Sequential mutation of an antibody Fv against a PemK family protein

The target was a PemK family protein from Natrialbaceae.

Target sequence: MASDLERCDVCYGDDPFKGADYSRPWVLISNESQPFQGDQYIALALTTRTWHDGFVRIPDDAWVEGGTPKSSSIVPWSVETIDANDIEFRQGRLETALVDETVATLTEYVS

Starting Fv, heavy chain then light chain: VH: QVQLQESGPGLVKPSETLSLTCTVSGYSIFGSSNHNWIRQPFGKGLEWMGYIDEDGDTEFNPSLKNRVTISRDTSKNQFSLKLSSVTAADTAVYYCARGVGQFVFIYWGQGTTVTVSS VL: DIQMTQSPSSLSASVGDRVTITCRASQDIGNKINWYQQKPGKAPKLLIYYKFNSKSGVPSRFSGSGSGTDYTFTISSLQPEDIATYFCQQAISDPGTFGGGTKLEIK

A model of the two together, with the target as the first chain:
Amino acid sequence: MASDLERCDVCYGDDPFKGADYSRPWVLISNESQPFQGDQYIALALTTRTWHDGFVRIPDDAWVEGGTPKSSSIVPWSVETIDANDIEFRQGRLETALVDETVATLTEYVS
Amino acid sequence: QVQLQESGPGLVKPSETLSLTCTVSGYSIFGSSNHNWIRQPFGKGLEWMGYIDEDGDTEFNPSLKNRVTISRDTSKNQFSLKLSSVTAADTAVYYCARGVGQFVFIYWGQGTTVTVSS
Amino acid sequence: DIQMTQSPSSLSASVGDRVTITCRASQDIGNKINWYQQKPGKAPKLLIYYKFNSKSGVPSRFSGSGSGTDYTFTISSLQPEDIATYFCQQAISDPGTFGGGTKLEIK
């Protein structure tokens, strides 16, 4: 189950900063070239907040599978490494074009 | 381990307000999920009543509008249901449930029976 | 509200049989259908979500299929522990409406 996760999946799992008992959706952005892909993933957080222009909005038709009950955005600077064992549930999958756009935005902040 | 447990009176008089509490453990209700009430009249199907999410936003079943309130007590890791002006048609097993993603109800309480009777 | 018409309402089958339960939605739900198992006296348990995804730990004999408005839940080889009522649920919009249920018994 956990080994079937791949880039563009949206997973429900622990928030590393808030500790145990807190979970939120994360979109996986790492690919097969990442060391330890499958045991851990590089991910960005999803949010329902709309107050920042830098958030990448998720249109309804960008969900290949699943979704969220409220409109959500990806936070392109919320980079975390997520342990596969901290993922509870794969809740959906996003279109590759949206994930690529978000990674391009992240790259602008770090290059 | 994630657990949800309903509590409240099992008997409610007609025209009064049904009030139930769900106590959650093994996670925080501040986490990104929605917390639902779903009921099942005896011998019938399941009816979603509404939810409250991590932001405190609520949505309610339109068929129950104006009678349903859902709230949370973040200091106690609890969320609650109030259903006003009850009748015998509100007799059911009431479940609390944790939803993840878009309306995927992964975790359920054991349910509590509420009877509306004089 | 999106209505979910589930059939049959009850069903008897033998161990090893293939069991099929159907749900028809009143409008296209885009494969956003979930299936739950409810054993007597217990809360529902999620088996299949978004038509064909199995919840972790769910046996492979349980599967979903269909599209548009017509969806099918299948138990490929019925086991004694599968005695339960099964419910479909649309997940495209609130309220998340459920089918009327199918009570499954073993002959």

All structures and binding effects described here are computed, reasonable guesses from a prediction model rather than measurements. Residues are numbered sequentially along each chain.

Trial 1. In this binder, heavy-chain S28H together with light-chain Y49E was predicted to reduce binding greatly. In the starting design, the first incumbent, S28 in CDR-H1 paired backbone to backbone with target D21 and packed against D21 and Y22. Light-chain Y49, a framework residue, lay on target F89 and hydrogen-bonded through its side chain to the backbone of R90. No dependable arrangement was modelled for the double mutant, so its contacts are unknown. One plausible factor is that glutamate lacks the aromatic ring that Y49 set against F89. The starting design was retained.

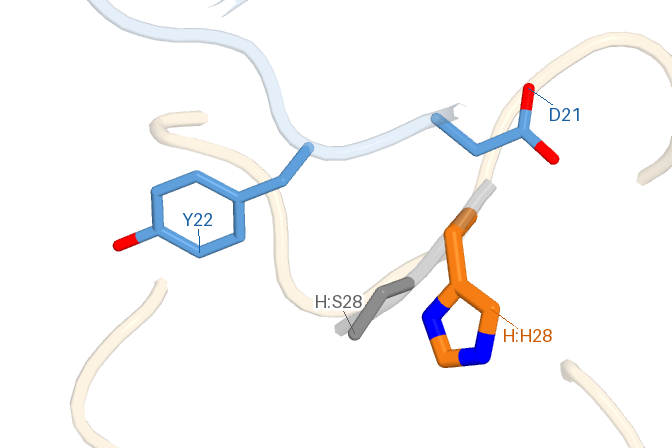
Close-up of heavy-chain S28H with target residues D21 and Y22; the old side chain is gray, the new one orange and the target blue. Dashes in these pictures mark polar contacts in a single prediction; the text follows the consensus of the predictions, so the two can differ.

Trial 2. Following heavy-chain G101L and I106M, this binder was expected to bind the target much less tightly. Both positions are in CDR-H3. G101 made only marginal contact with target G67, T68, P69 and Q91, while I106 packed on F89. The model could not place the mutant reliably. Leucine is far bulkier than glycine and may have crowded this close-fitting stretch, but the pair was not separated. The incumbent stayed unchanged.

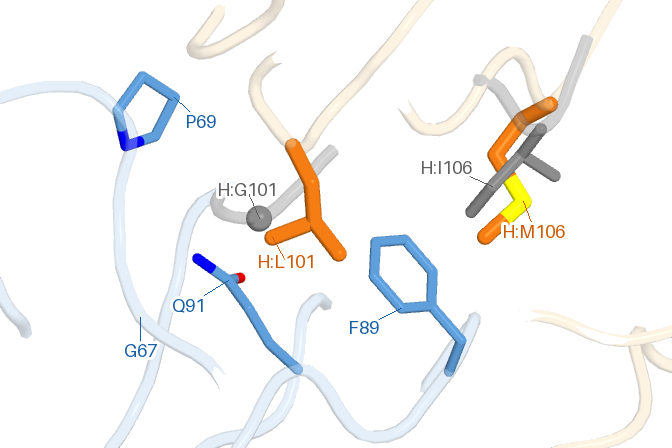
Close-up of heavy-chain G101L and I106M with target residues G67, P69, F89 and Q91.

Trial 3. Carrying heavy-chain S33M and D57E, the binder was probably much weaker than the incumbent, according to the prediction. S33 in CDR-H1 only grazed target Y12, whereas D57 in CDR-H2 formed a salt bridge with K70. Glutamate keeps the negative charge but is longer, and methionine is much larger than serine, so a problem of size is possible at either site. The interface was not resolved well enough to say which mattered, and neither mutation was kept.

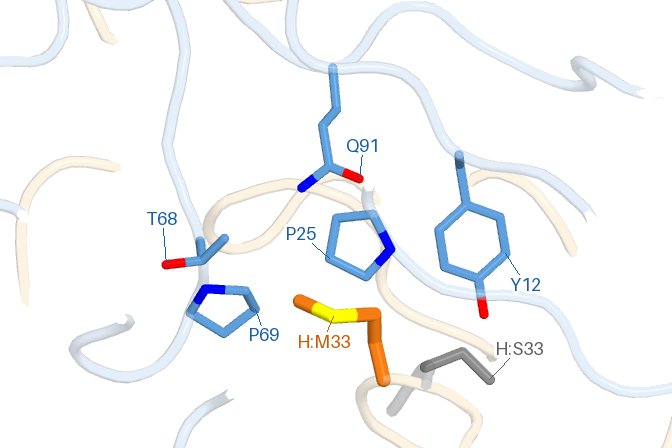
Close-up of heavy-chain S33M with target residues Y12, P25, T68, P69 and Q91.

Trial 4. In this binder, heavy-chain S32N with Q102T was predicted to reduce binding by a large margin. S32 in CDR-H1 used its backbone to hydrogen-bond to target Y12 and to the backbone of S23, and it packed on R24. Q102 in CDR-H3 paired backbone to backbone with G67 and packed on G67 and T68. The mutant's binding mode was left uncertain. Threonine is shorter than glutamine and may have covered G67 and T68 less well, though asparagine could equally have been at fault. The starting design remained the incumbent.

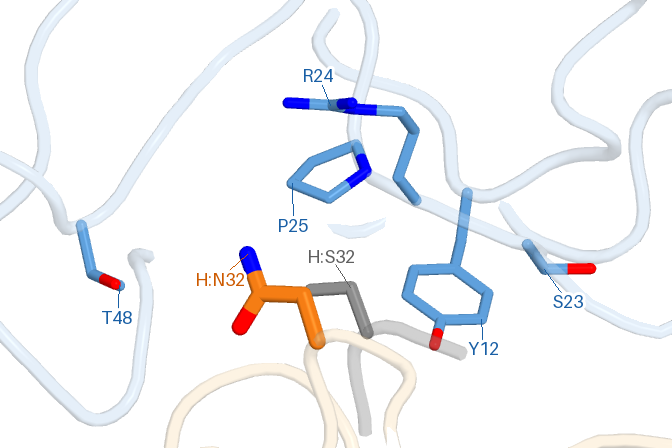
Close-up of heavy-chain S32N with target residues Y12, S23, R24, P25 and T48.

Trial 5. Following heavy-chain G26S and D55W, this binder was modelled to bind the target far less tightly. G26 in CDR-H1 touched target D21 only lightly. D55 in CDR-H2 did more, with a hydrogen bond to T48 and a salt bridge to K70. Tryptophan carries no charge and cannot replace that salt bridge, a likely contributor to the loss, although no trustworthy mutant interface was available and G26S was not tested alone. The incumbent was unchanged.

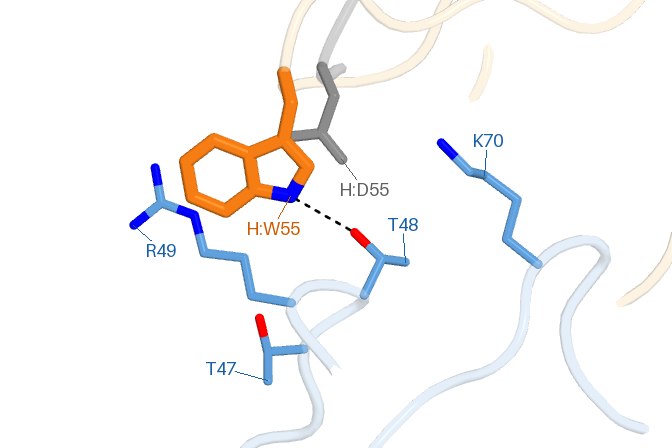
Close-up of heavy-chain D55W with target residues T47, T48, R49 and K70.

Trial 6. Carrying heavy-chain S32T and light-chain F52N, the binder was probably stronger than the incumbent, by a plain predicted margin. T32 kept the backbone hydrogen bonds to target Y12 and S23 and the packing on R24, and it added contact with P25. Threonine's extra methyl group may account for that addition. Position 52, in CDR-L2, brushed E65 both before and after. Elsewhere, the side chain of light-chain S56 gained a hydrogen bond to the backbone of M1. The two mutations were not separated; both were carried forward in the new incumbent.

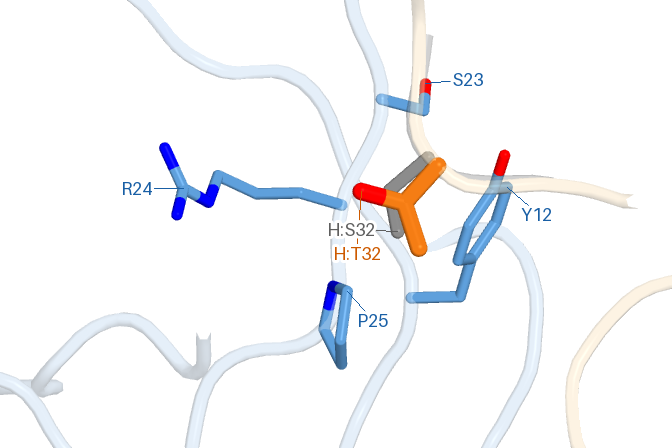
Close-up of heavy-chain S32T with target residues Y12, S23, R24 and P25.

Trial 7. In this binder, heavy-chain V104I was predicted to leave binding about the same. V104 in CDR-H3 packed on target F89, and I104 did likewise. One aliphatic side chain had replaced another only slightly larger, which fits the small effect. The light chain lost the packing of Y50 on Q91 and the S56 hydrogen bond to M1, with no clear predicted cost. V104I was not adopted.

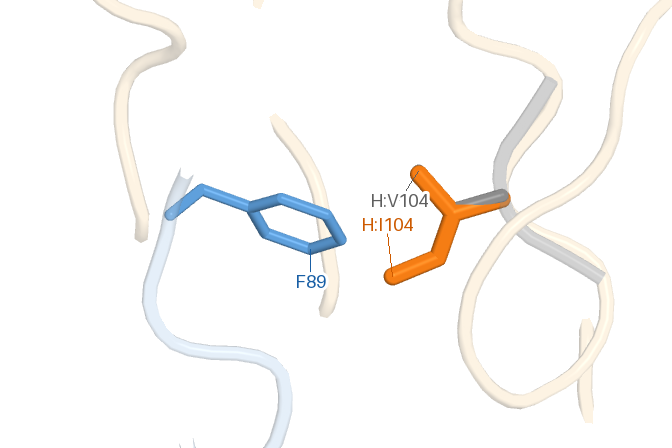
Close-up of heavy-chain V104I with target residue F89.

Trial 8. Following heavy-chain D53P and light-chain Y50F, this binder was expected to bind much less tightly than the incumbent. D53 in CDR-H2 formed a salt bridge with target K70, and Y50 in CDR-L2 packed on E65, G66 and Q91. Proline has no charge with which to hold K70, whereas phenylalanine keeps the ring of tyrosine and loses only its hydroxyl. The lost charge is therefore the likelier cause, but the predicted complex was too uncertain to settle it. The incumbent still carried only the two mutations from trial 6.

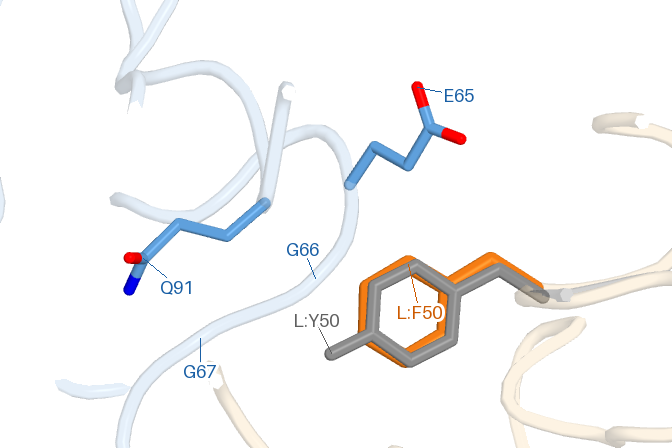
Close-up of light-chain Y50F with target residues E65, G66, G67 and Q91.

Trial 9. Carrying heavy-chain F30T, the binder was probably stronger than the incumbent, again by a plain predicted margin. In the incumbent, F30 in CDR-H1 had only slight contact with target Y22, and T30 had no more. Little was therefore given up by exchanging a large hydrophobic ring for a small polar side chain. Heavy-chain Y107 began to pack on E88, while the S56 hydrogen bond to M1 disappeared. These small changes do not fully explain the gain. F30T joined the incumbent.

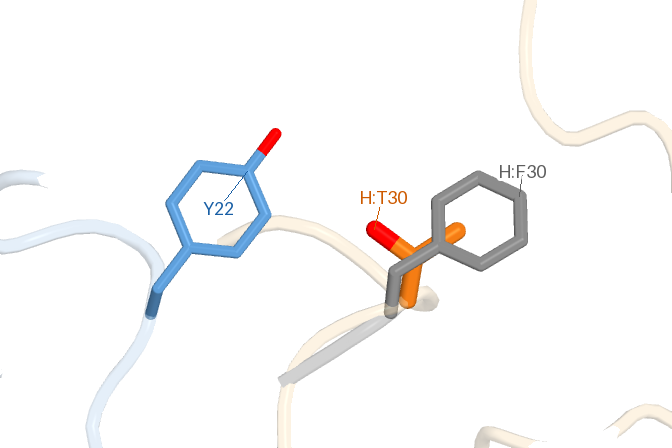
Close-up of heavy-chain F30T with target residue Y22.

Trial 10. In this binder, heavy-chain T32S with Q102Y was predicted to reduce binding greatly. S32 restored the starting residue; it kept the backbone hydrogen bonds to target Y12 and S23 and the packing on R24 but lost contact with P25. Y102 packed on G67, T68 and P69, yet the backbone pairing with G67 was gone. Tyrosine's bulk may have disturbed that pairing, although the listed contacts seem too little changed to explain so large a drop. T32 and Q102 were retained.

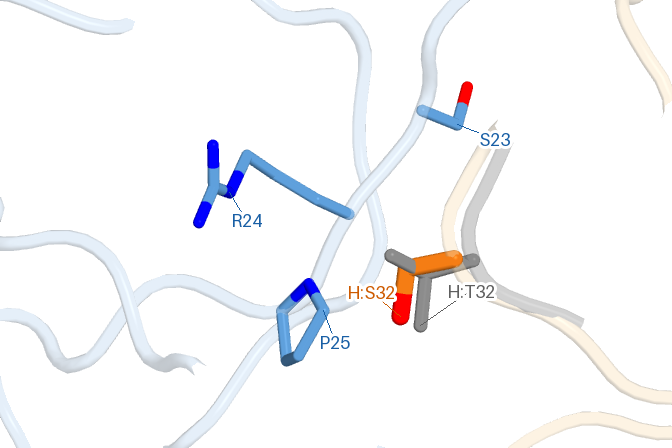
Close-up of heavy-chain T32S with target residues S23, R24 and P25.

Trial 11. Following light-chain Y49G and N53I, this binder was modelled to bind the target far less tightly. G49 had no lasting contact, so the packing on target F89 and the hydrogen bond to the backbone of R90 were both lost. In CDR-L2, N53 had hydrogen-bonded to E65 and R90; I53 instead packed on F89 and R90. Heavy-chain R98 gained packing on Y12 and a salt bridge with E88, but V100 lost F89 and Q102 lost G67. Glycine has no side chain to fill the place of tyrosine, a probable part of the loss. Neither mutation was kept.

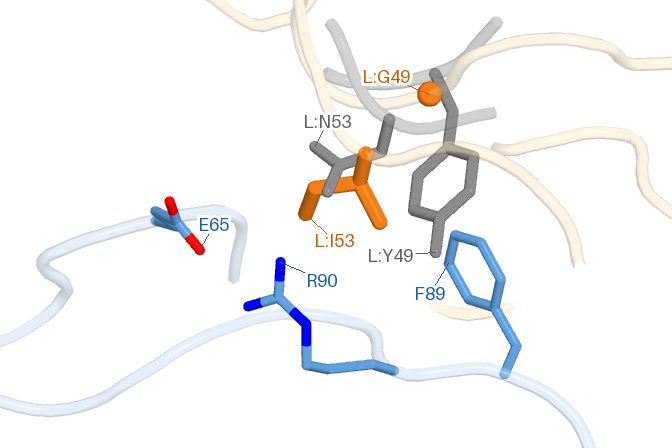
Close-up of light-chain N53I and Y49G with target residues E65, F89 and R90.

Trial 12. Carrying heavy-chain D53E and light-chain Y49I, the binder was probably much weaker than the incumbent, on the model's estimate. D53 had a salt bridge with target K70, and Y49 retained its contacts with F89 and R90. Glutamate preserves the charge at position 53, but isoleucine has neither the ring nor the hydroxyl of tyrosine, which makes Y49I the likelier source of harm. With no reliable placement of the mutant, this remains unproven. The incumbent was unchanged.

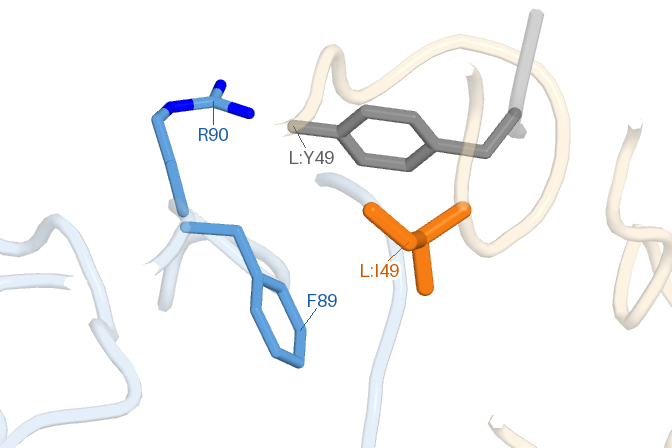
Close-up of light-chain Y49I with target residues F89 and R90.

Trial 13. In this binder, heavy-chain I106M with light-chain P95L was predicted to improve binding plainly. M106 still packed on target F89, as a flexible hydrophobic side chain might, and position 95 in CDR-L3 had no steady target contact before or after. Heavy-chain S28 gained packing on D21, whereas Q102 lost its backbone pairing with G67. The contacts do not clearly explain the gain or show which mutation supplied it. Both entered the incumbent.

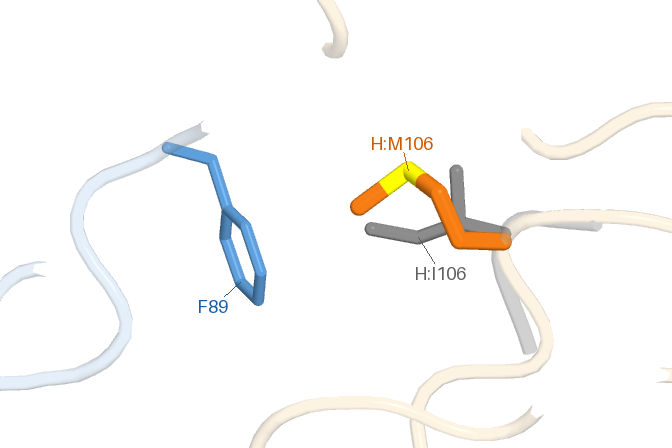
Close-up of heavy-chain I106M with target residue F89.

Trial 14. Following heavy-chain Q102E and light-chain N53V, this binder was expected to bind the target much less tightly. E102 packed on target G67 and T68 just as Q102 had. V53, in contrast, lost the hydrogen bonds to E65 and R90 and scarcely met either residue. Valine cannot form such side-chain hydrogen bonds, a likely contributor, though the new charge at position 102 may also have mattered. Light-chain Y50 gained a hydrogen bond to the backbone of Q91, and S28 lost its packing on D21. The incumbent was retained.

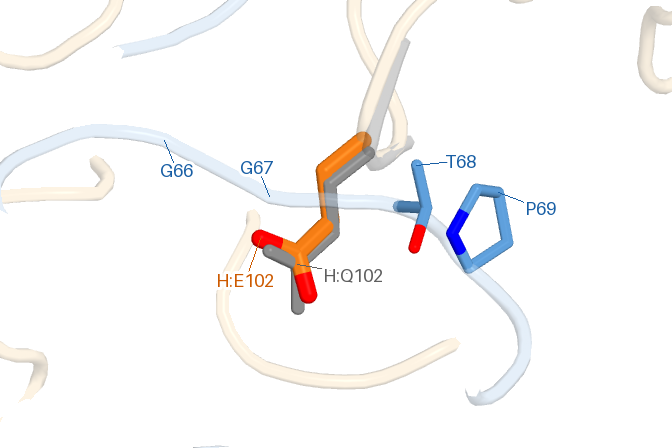
Close-up of heavy-chain Q102E with target residues G66, G67, T68 and P69.

Trial 15. Carrying heavy-chain G101L and light-chain Y49L, the binder was probably much weaker than the incumbent, as predicted. L101 packed on target Y12, P69, F89 and Q91, and L49 still lay on F89 but lost the hydrogen bond to R90. The whole pose moved: Q102 gained P69 and Y50 gained G67 and T68, while S28 lost its backbone pairing with D21 and its packing on Y22, and T32 lost R24. Leucine's bulk in place of glycine may have forced the shift. Neither mutation was adopted.

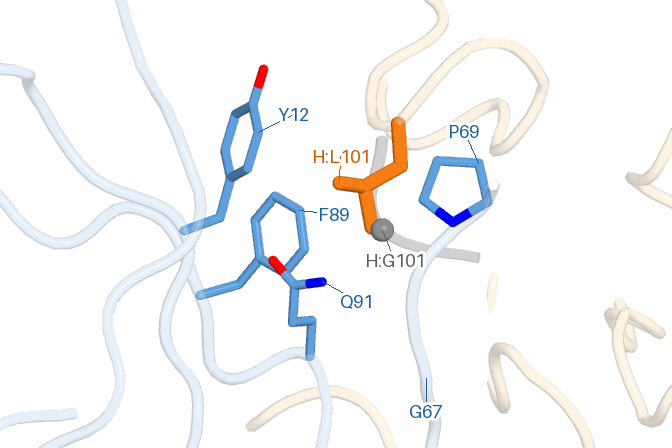
Close-up of heavy-chain G101L with target residues Y12, G67, P69, F89 and Q91.

The overall best design was therefore the incumbent from trial 13, carrying heavy-chain F30T, S32T and I106M and light-chain F52N and P95L. It was predicted to bind far better than the starting design.

Final Fv, heavy chain then light chain: VH: QVQLQESGPGLVKPSETLSLTCTVSGYSITGTSNHNWIRQPFGKGLEWMGYIDEDGDTEFNPSLKNRVTISRDTSKNQFSLKLSSVTAADTAVYYCARGVGQFVFMYWGQGTTVTVSS VL: DIQMTQSPSSLSASVGDRVTITCRASQDIGNKINWYQQKPGKAPKLLIYYKNNSKSGVPSRFSGSGSGTDYTFTISSLQPEDIATYFCQQAISDLGTFGGGTKLEIK

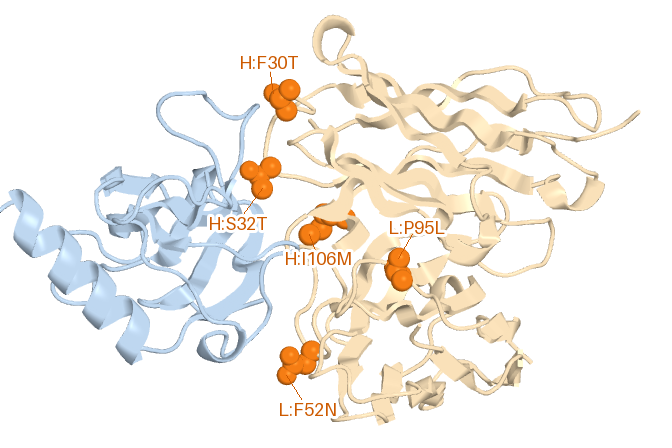
The whole final complex, with the target pale blue, the binder pale orange and the side chains that differ from the start shown as orange spheres.

For this target, the predictions favored a heavy chain that presents negative charge to K70. D53, D55 and D57 all formed salt bridges there, and every design altering one of them fared far worse. Even glutamate failed at positions 53 and 57, though always alongside another mutation, so a strict need for aspartate is unproven.

They also favored an aromatic, hydrogen-bonding side chain at light-chain position 49, against F89 and the backbone of R90. Glutamate, glycine, isoleucine and leucine all accompanied large losses, each with a partner mutation. At light-chain position 53, polar asparagine suited E65 and R90; designs with isoleucine or valine were much weaker, again in pairs.

In CDR-H1, a small residue at position 32 let the backbone reach Y12 and S23, with threonine also meeting P25. Position 30 tolerated, and apparently preferred, threonine over phenylalanine. In CDR-H3, aliphatic side chains at 104 and methionine or isoleucine at 106 satisfied F89. Glutamine at 102 is best left alone, since threonine, tyrosine and glutamate all appeared in much weaker designs; its backbone pairing with G67 seemed dispensable. Bulk at G101 is best avoided, as leucine accompanied large losses with two different partners.